Student: How does an antibody grip a patch that is both greasy and charged? This site, on a thioesterase domain-containing protein from Betaproteobacteria, has hydrophobic side chains exposed on strands, beside a lysine and acidic loops.

The target is: MKHLQAELAQPKQDFFGTHIPLMQHLGLQTVSSTEQEVITFLPWQACNANSRADVHGGTLMAILDFTLSAAARAQRPGSGMATIDMNSQFLLPARGDVWFKAQCLYLEGDTAYCEGGGYDEKERLLVKAAATFRVVRGS

The starting antibody Fv is: VH: QVQLVQSGAEVKKPGASVKVSCKAFGYNFTIFAIHWVRQAPGQGLEWVGWISHNGRYTNYAQKFQGRVTMTRDTSISTAYMELSRLRSDDTAVYYCARLMVFDPLLDIWGQGTMVTVSS VL: DIQMTQSPSSVSASVGDRVTIACRASESIDNKLNWYQQRPGKAPQLLIYAASTLQSGVPSRFSGSGSGTDFTLTINSLQPEDFATYYCQQSYGLPYTFGGGTKLEIK

Co-folded model of the target and the binder:
């Protein structure tokens, strides 16, 4: 009963101007978005953990896909971004809360290239990603 | 609209304790660490310590070790600094300040809380 | 602990003057040097971080320079509202430490 009530009663959360149900479900918090960089924050939650109680690699990838795409969108406000490819490298276990930072390094025409990473409270790099996005019109 | 609002001035006798509150408005309190800095009358700024965004970690300047405790309550977006065994040279304005994520700088400061220690 | 030496301790100047304030660290702090302005009876306010980056809303007459151990805050064309005390602060390592301050007074 209480679990179902909490799910049904959750208010829509804004993610840099857009409601994104998956990011809300994962518990992502937005921190800042500028043309120079985008920062997001993921508090550790048991529902996002793997069997070792580390943040699941799939969760980290989902957050990085959003955070990198938000960096591209900061260069082209009002546009959507469709992921063409993304690669990730998992360097250290994510045993607690994670801060994510991303930058759009290249945007020309309808193609953006972004890089970013996830960091612990000591600013150690836990995971890094690079991605290419297609700039799409008004979804 | 982002601001930190501190509790009011306190007058204490030597040997007493004081607990200063710092309430956050207009931002997600759970993401940012809180630092405490003091300023004796007519003097410069002195770092006291900090508490991490989730309260799991604290670090205190050596001169305050054993006398200061920093806590936070995320349900009411409030950080606290408690200083015990007060002495006259603890008379100061005590500030809380928010640490910017990734850049170690203090971007938002509370208005300050005067703590006066006199016999 | 990293010692921050700030000079001068006070400056008398007129509106329109150019003022330079120096800050020296006892060891290299890369560019991890911040500048704060404090008006009487008010909390400090961040002016500059990372040695030379102006905080949002800070007038362009303020500038910072330096790296390593020697840093400078410059105020071009002083305005009446600039008469305050200025502090440098290293954020390279804990404990954070501040310079002794520079009081800027109207001549």

Tutor: It has to cover the hydrophobic surface without stranding the charges. All structures and outcomes here are computed, not measured. Initially, VH I31, H53, V101 and F102 gather around target W99, while VH N28 hydrogen-bonds to target Q29. Numbering runs sequentially along each chain.

Student: Does VH Y57F retain, exceed or fall short of the starting design's binding?

Tutor: It is predicted to fall far short. VH Y57, in CDR-H2, rests against target E121, and the mutant has no reliable docked position. Only a hydroxyl is removed, so this charged loop may prefer a ring with a polar group.

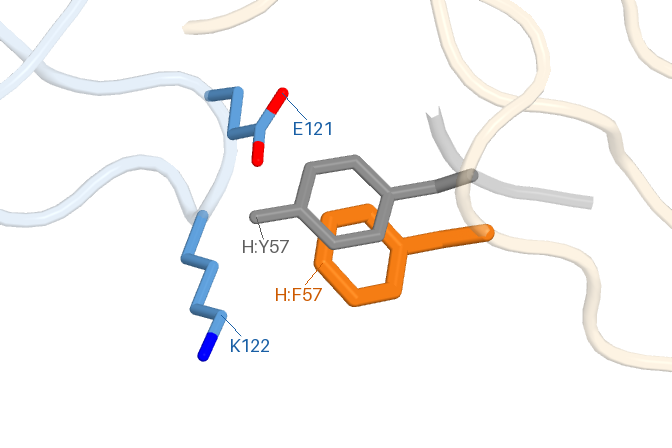
VH Y57F near target E121 and K122, with the old side chain gray, the new one orange and target residues blue. The close-ups each come from a single predicted structure, whose polar contacts are dashed; a bond that most other predictions lack is treated as absent in the text.

Student: Does VH T30L strengthen the hold?

Tutor: No, predicted binding gets much weaker. VH T30, in CDR-H1, has no consistent target contact, and the mutant cannot be placed with confidence, so contacts don't explain the loss.

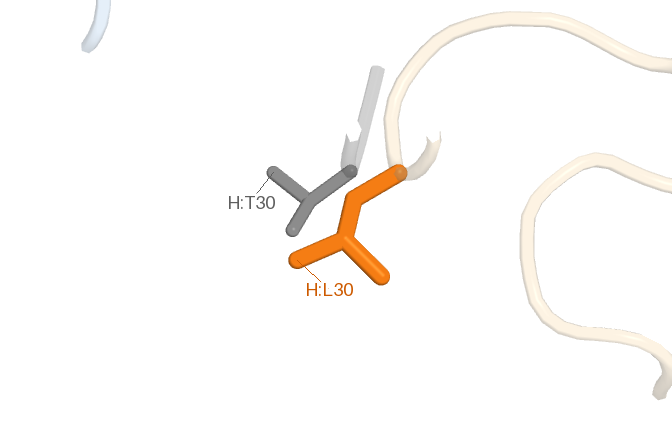
VH T30L, with no target residue close enough to draw.

Student: I'm curious whether VH F32V leaves the target bound more firmly.

Tutor: No, far less firmly in the model, with no dependable pose. VH F32 only grazes target V31, so its ring may matter more for supporting CDR-H1.

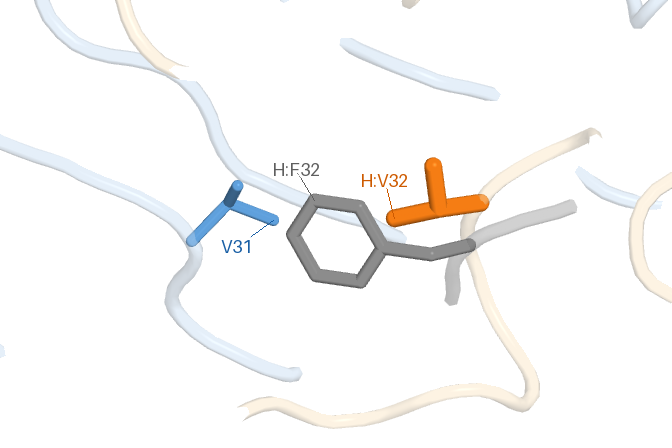
VH F32V beside target V31.

Student: How does VH F102A compare with the start?

Tutor: It far exceeds it in predicted binding and becomes the current lead. In CDR-H3, phenylalanine lies against target I39, W99, K101, Y119 and E123. Alanine instead hydrogen-bonds through its backbone to target K101, while VH M100 gains contact with target I39 and W99, and VH V101 with target E121. Removing bulk probably lets the whole loop settle better.

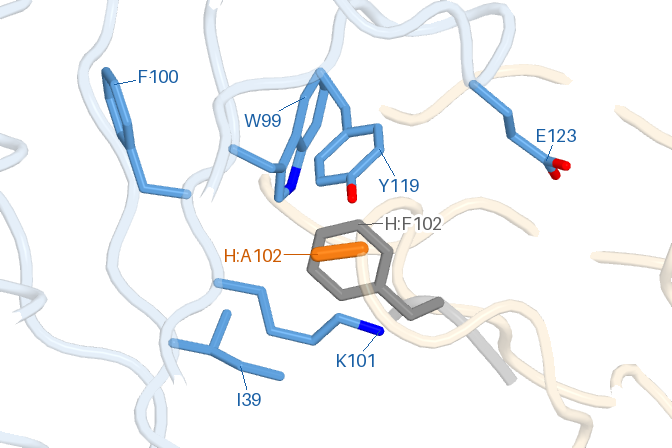
VH F102A among target I39, W99, F100, K101, Y119 and E123.

Student: Does adding VH V101D tighten the grip?

Tutor: No, it is expected to loosen greatly. Valine touches target W99, E121 and E123, whereas the mutant has no convincing placement. A carboxylate would plausibly repel those glutamates and cover the tryptophan poorly.

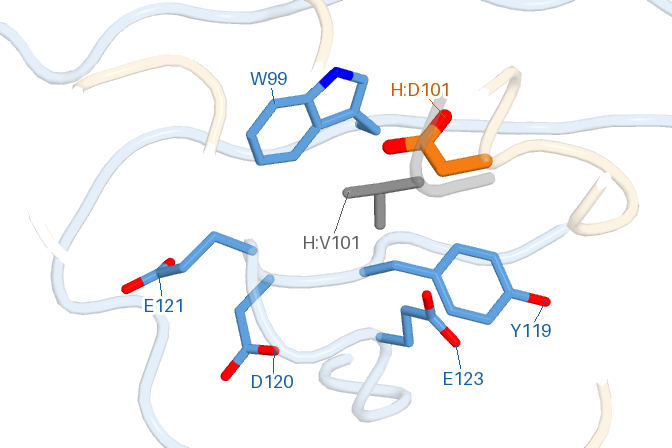
VH V101D, laid onto the earlier design's pose, near target W99, Y119, D120, E121 and E123.

Student: Is the target held more firmly with VH H53F + VH V101I?

Tutor: No, far less firmly by prediction, and the docking is uncertain. VH H53 touches target W99 and hydrogen-bonds to target D97, a bond phenylalanine cannot make. Isoleucine adds bulk where valine meets target W99 and the glutamates. Either mutation could be responsible.

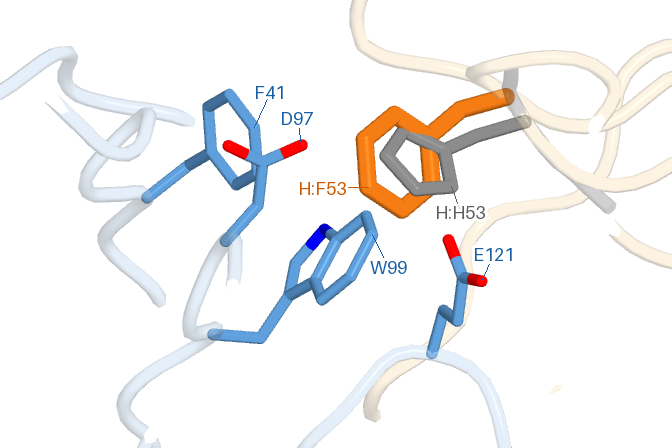
VH H53F near target F41, D97, W99 and E121.

Student: Does VH V101P match, beat or trail the current lead?

Tutor: It beats it in predicted binding and is carried forward. Proline keeps valine's contact with target W99, but not with the glutamates. VH F32 now meets target V31, and VH A102 nestles against target K101 and Y119. Contacts from VH I31 to target V31 and VH M100 to target W99 disappear, as does VL Y96's hydrogen bond to target E123. Proline's rigidity may favor a useful loop shape.

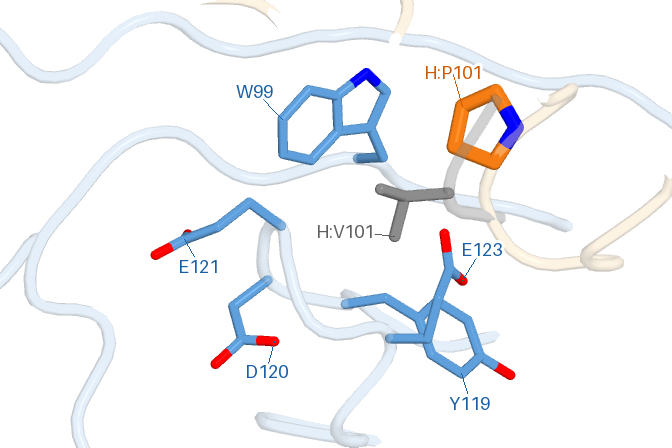
VH V101P near target W99, Y119, D120, E121 and E123.

Student: Does VH I31Y strengthen binding?

Tutor: No, computed binding gets much weaker. Isoleucine leans on target F41, with its backbone hydrogen-bonded to target W99. The mutant finds no clear pose, perhaps because tyrosine is too large for that spot.

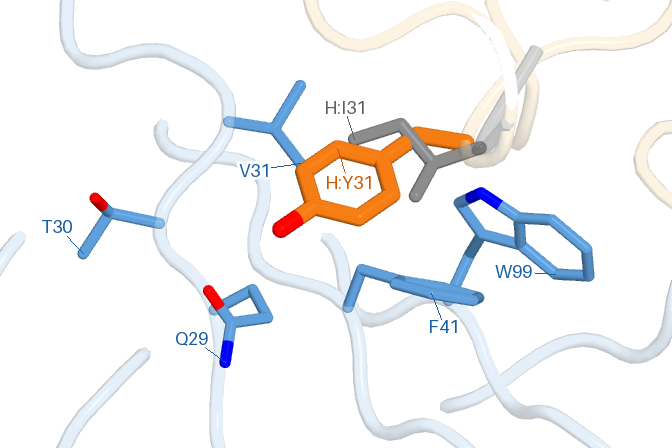
VH I31Y near target Q29, T30, V31, F41 and W99.

Student: I wonder whether VH Y57W + VH P101H gives a firmer hold.

Tutor: Yes, the predicted hold is firmer, making this the current lead. Tryptophan keeps tyrosine's contacts with target E121 and K122 and adds a hydrogen bond to E121. Histidine still covers target W99 and hydrogen-bonds to target E123, while VH M100 reaches target V31. Both rings offer an NH suited to carboxylates, though this mutant cannot separate their contributions.

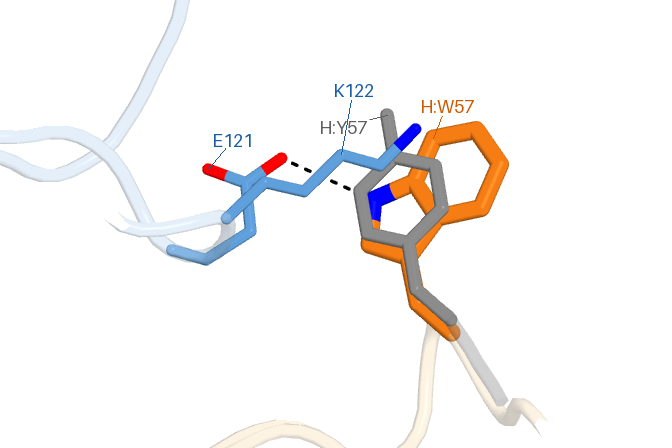
VH Y57W beside target E121 and K122.

Student: Where does VH I31K stand against the current lead?

Tutor: Its predicted binding falls far short, with no trustworthy pose. A flexible, charged chain replaces the branched hydrocarbon against target F41. Taken with tyrosine, this suggests the position prefers something compact and nonpolar.

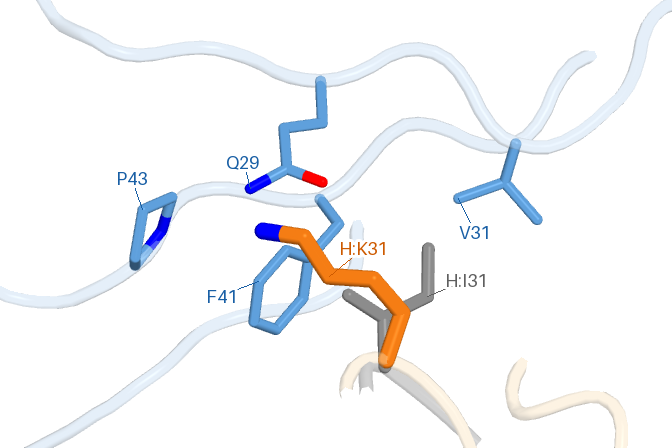
VH I31K, laid onto the earlier design's pose, near target Q29, V31, F41 and P43.

Student: Does VH L99N improve the grip?

Tutor: No, modelled binding weakens sharply. Either side chain only brushes target E123, but VH H101 and A102 lose their hydrogen bonds to it, and VH H53 loses its packing against target D97. VL Y96 bonds to target E123 and VH I31 regains target V31, without compensating. Leucine may brace CDR-H3.

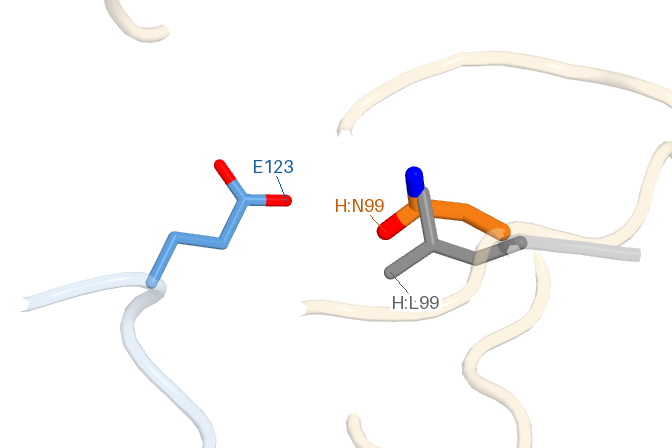
VH L99N near target E123.

Student: Is the target bound more firmly with VH H101P?

Tutor: No, less firmly, according to the prediction. Proline still touches target W99 but lacks the hydrogen bond to target E123, and VH M100 leaves target V31. Because VH W57 stays, this isolates a benefit from histidine.

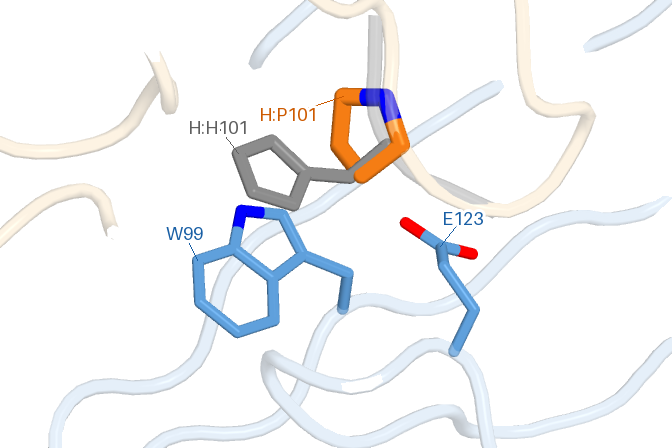
VH H101P beside target W99 and E123.

Student: Does VL Y96I retain, exceed or fall short of the current lead's binding?

Tutor: It is computed to fall far short. This CDR-L3 tyrosine only skims target E123, and isoleucine makes no lasting contact. That small difference hardly explains the drop.

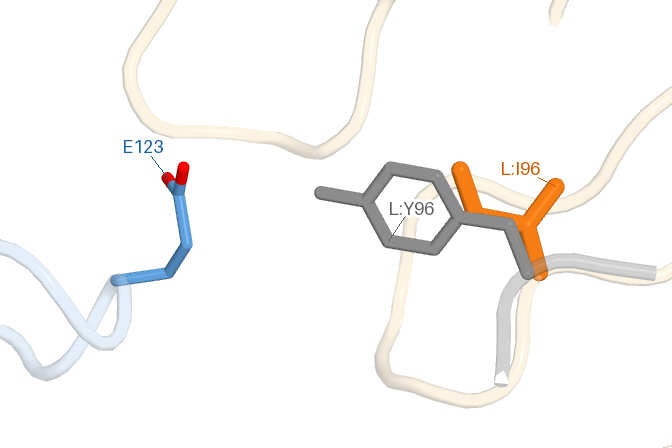
VL Y96I near target E123.

Student: Does VH A102W strengthen the hold?

Tutor: No, predicted binding is much weaker. Tryptophan spreads over target I39, W99, K101 and Y119, but alanine's backbone hydrogen bonds to target K101 and E123 vanish. Despite some gains nearby, VH H101 loses its bond to target E123, and VH M100 leaves target V31 and I39. Like phenylalanine, a large ring seems to displace the surrounding loop.

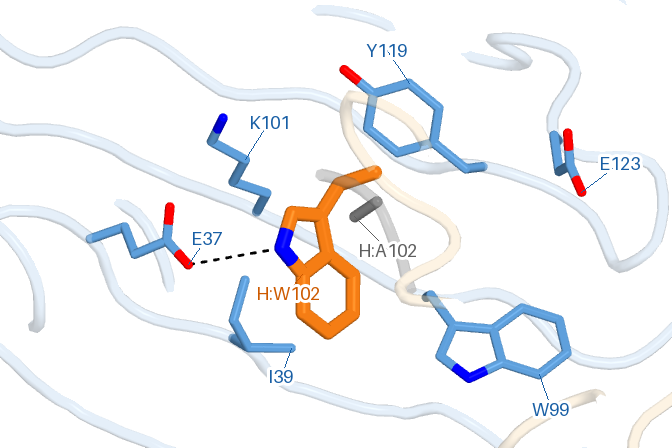
VH A102W among target E37, I39, W99, K101, Y119 and E123.

Student: Would VH A102F + VH D103S bind more firmly?

Tutor: No, far less firmly in the model, which cannot place it reliably. Bulk returns where alanine sits close against the target, and serine removes VH D103's salt bridge to target K101, although it also removes a negative charge near target E37. The mutations' separate costs are unresolved.

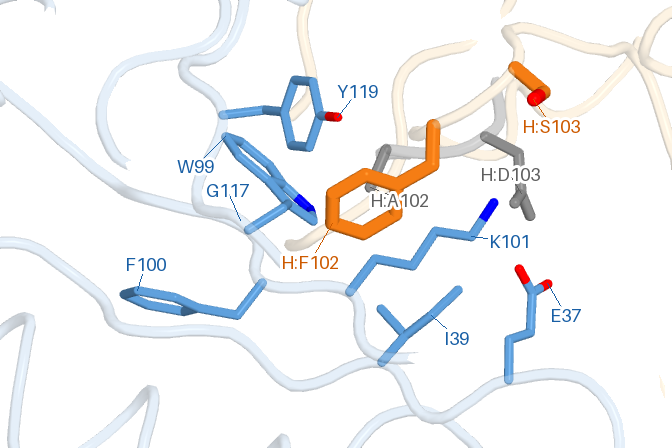
VH A102F + VH D103S near target E37, I39, W99, F100, K101, G117 and Y119.

Student: How does VH H101P + VL T53R compare with the current lead?

Tutor: Its expected binding falls far short. Proline again keeps target W99 but forfeits the bond to target E123. In CDR-L2, arginine trades threonine's contact with target Q36 for a hydrogen bond to target Q103. Proline alone costs less, suggesting that arginine adds a penalty here despite its new bond.

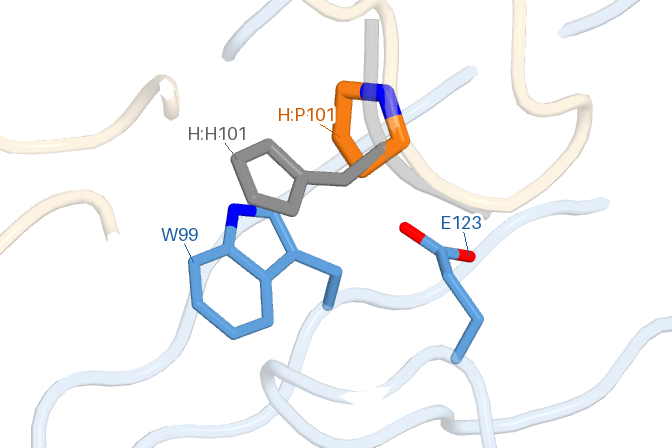
VH H101P beside target W99 and E123.

Student: Does VH H101V make binding stronger?

Tutor: No, much weaker by prediction. Valine touches target W99 and E123, but its side chain cannot hydrogen-bond. VH A102 also loses its backbone bond to target E123, although VL Y96 gains a bond there. Hydrophobic contact alone apparently serves this position less well.

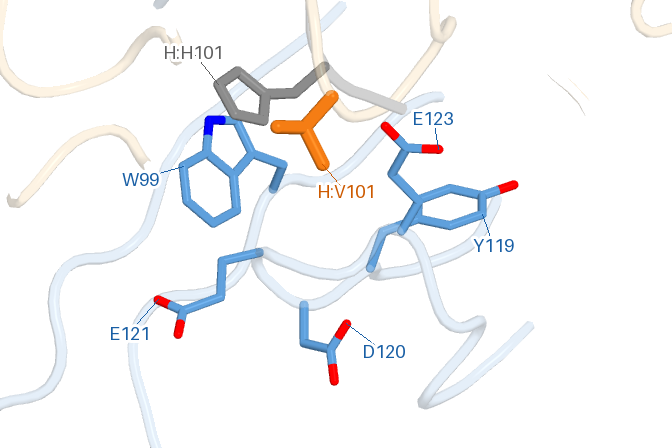
VH H101V near target W99, Y119, D120, E121 and E123.

Student: Which design ranks highest overall?

Tutor: VH Y57W + VH V101H + VH F102A, relative to the start, with far better predicted binding and a confidently modelled interface.

Its sequence is: VH: QVQLVQSGAEVKKPGASVKVSCKAFGYNFTIFAIHWVRQAPGQGLEWVGWISHNGRWTNYAQKFQGRVTMTRDTSISTAYMELSRLRSDDTAVYYCARLMHADPLLDIWGQGTMVTVSS VL: DIQMTQSPSSVSASVGDRVTIACRASESIDNKLNWYQQRPGKAPQLLIYAASTLQSGVPSRFSGSGSGTDFTLTINSLQPEDFATYYCQQSYGLPYTFGGGTKLEIK

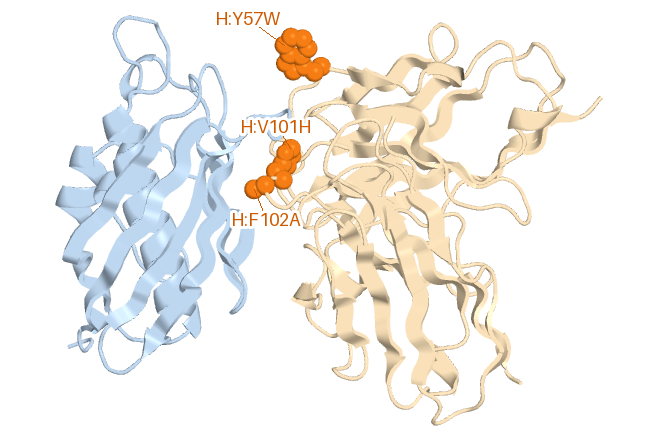
The final complex, with the target pale blue, the binder pale orange and side chains that differ from the start as orange spheres.

Student: So what does this target want from a binder?

Tutor: The predictions favor nonpolar cover on the strands: compact VH I31 on target F41, VH F32 on target V31, and VH M100 on target V31 and I39. Toward the acidic loops, they favor rings that can hydrogen-bond: VH H53 to target D97, VH W57 to target E121 and VH H101 to target E123, with the histidines also covering target W99. They favor small VH A102, whose backbone bonds to target K101 and E123, beside VH D103's salt bridge to target K101.

They disfavor large rings at VH 102, an acid at VH 101, and bulk or positive charge at VH 31. They also favor keeping VH T30, VH L99 and VL Y96, even though these make little or no contact with the target.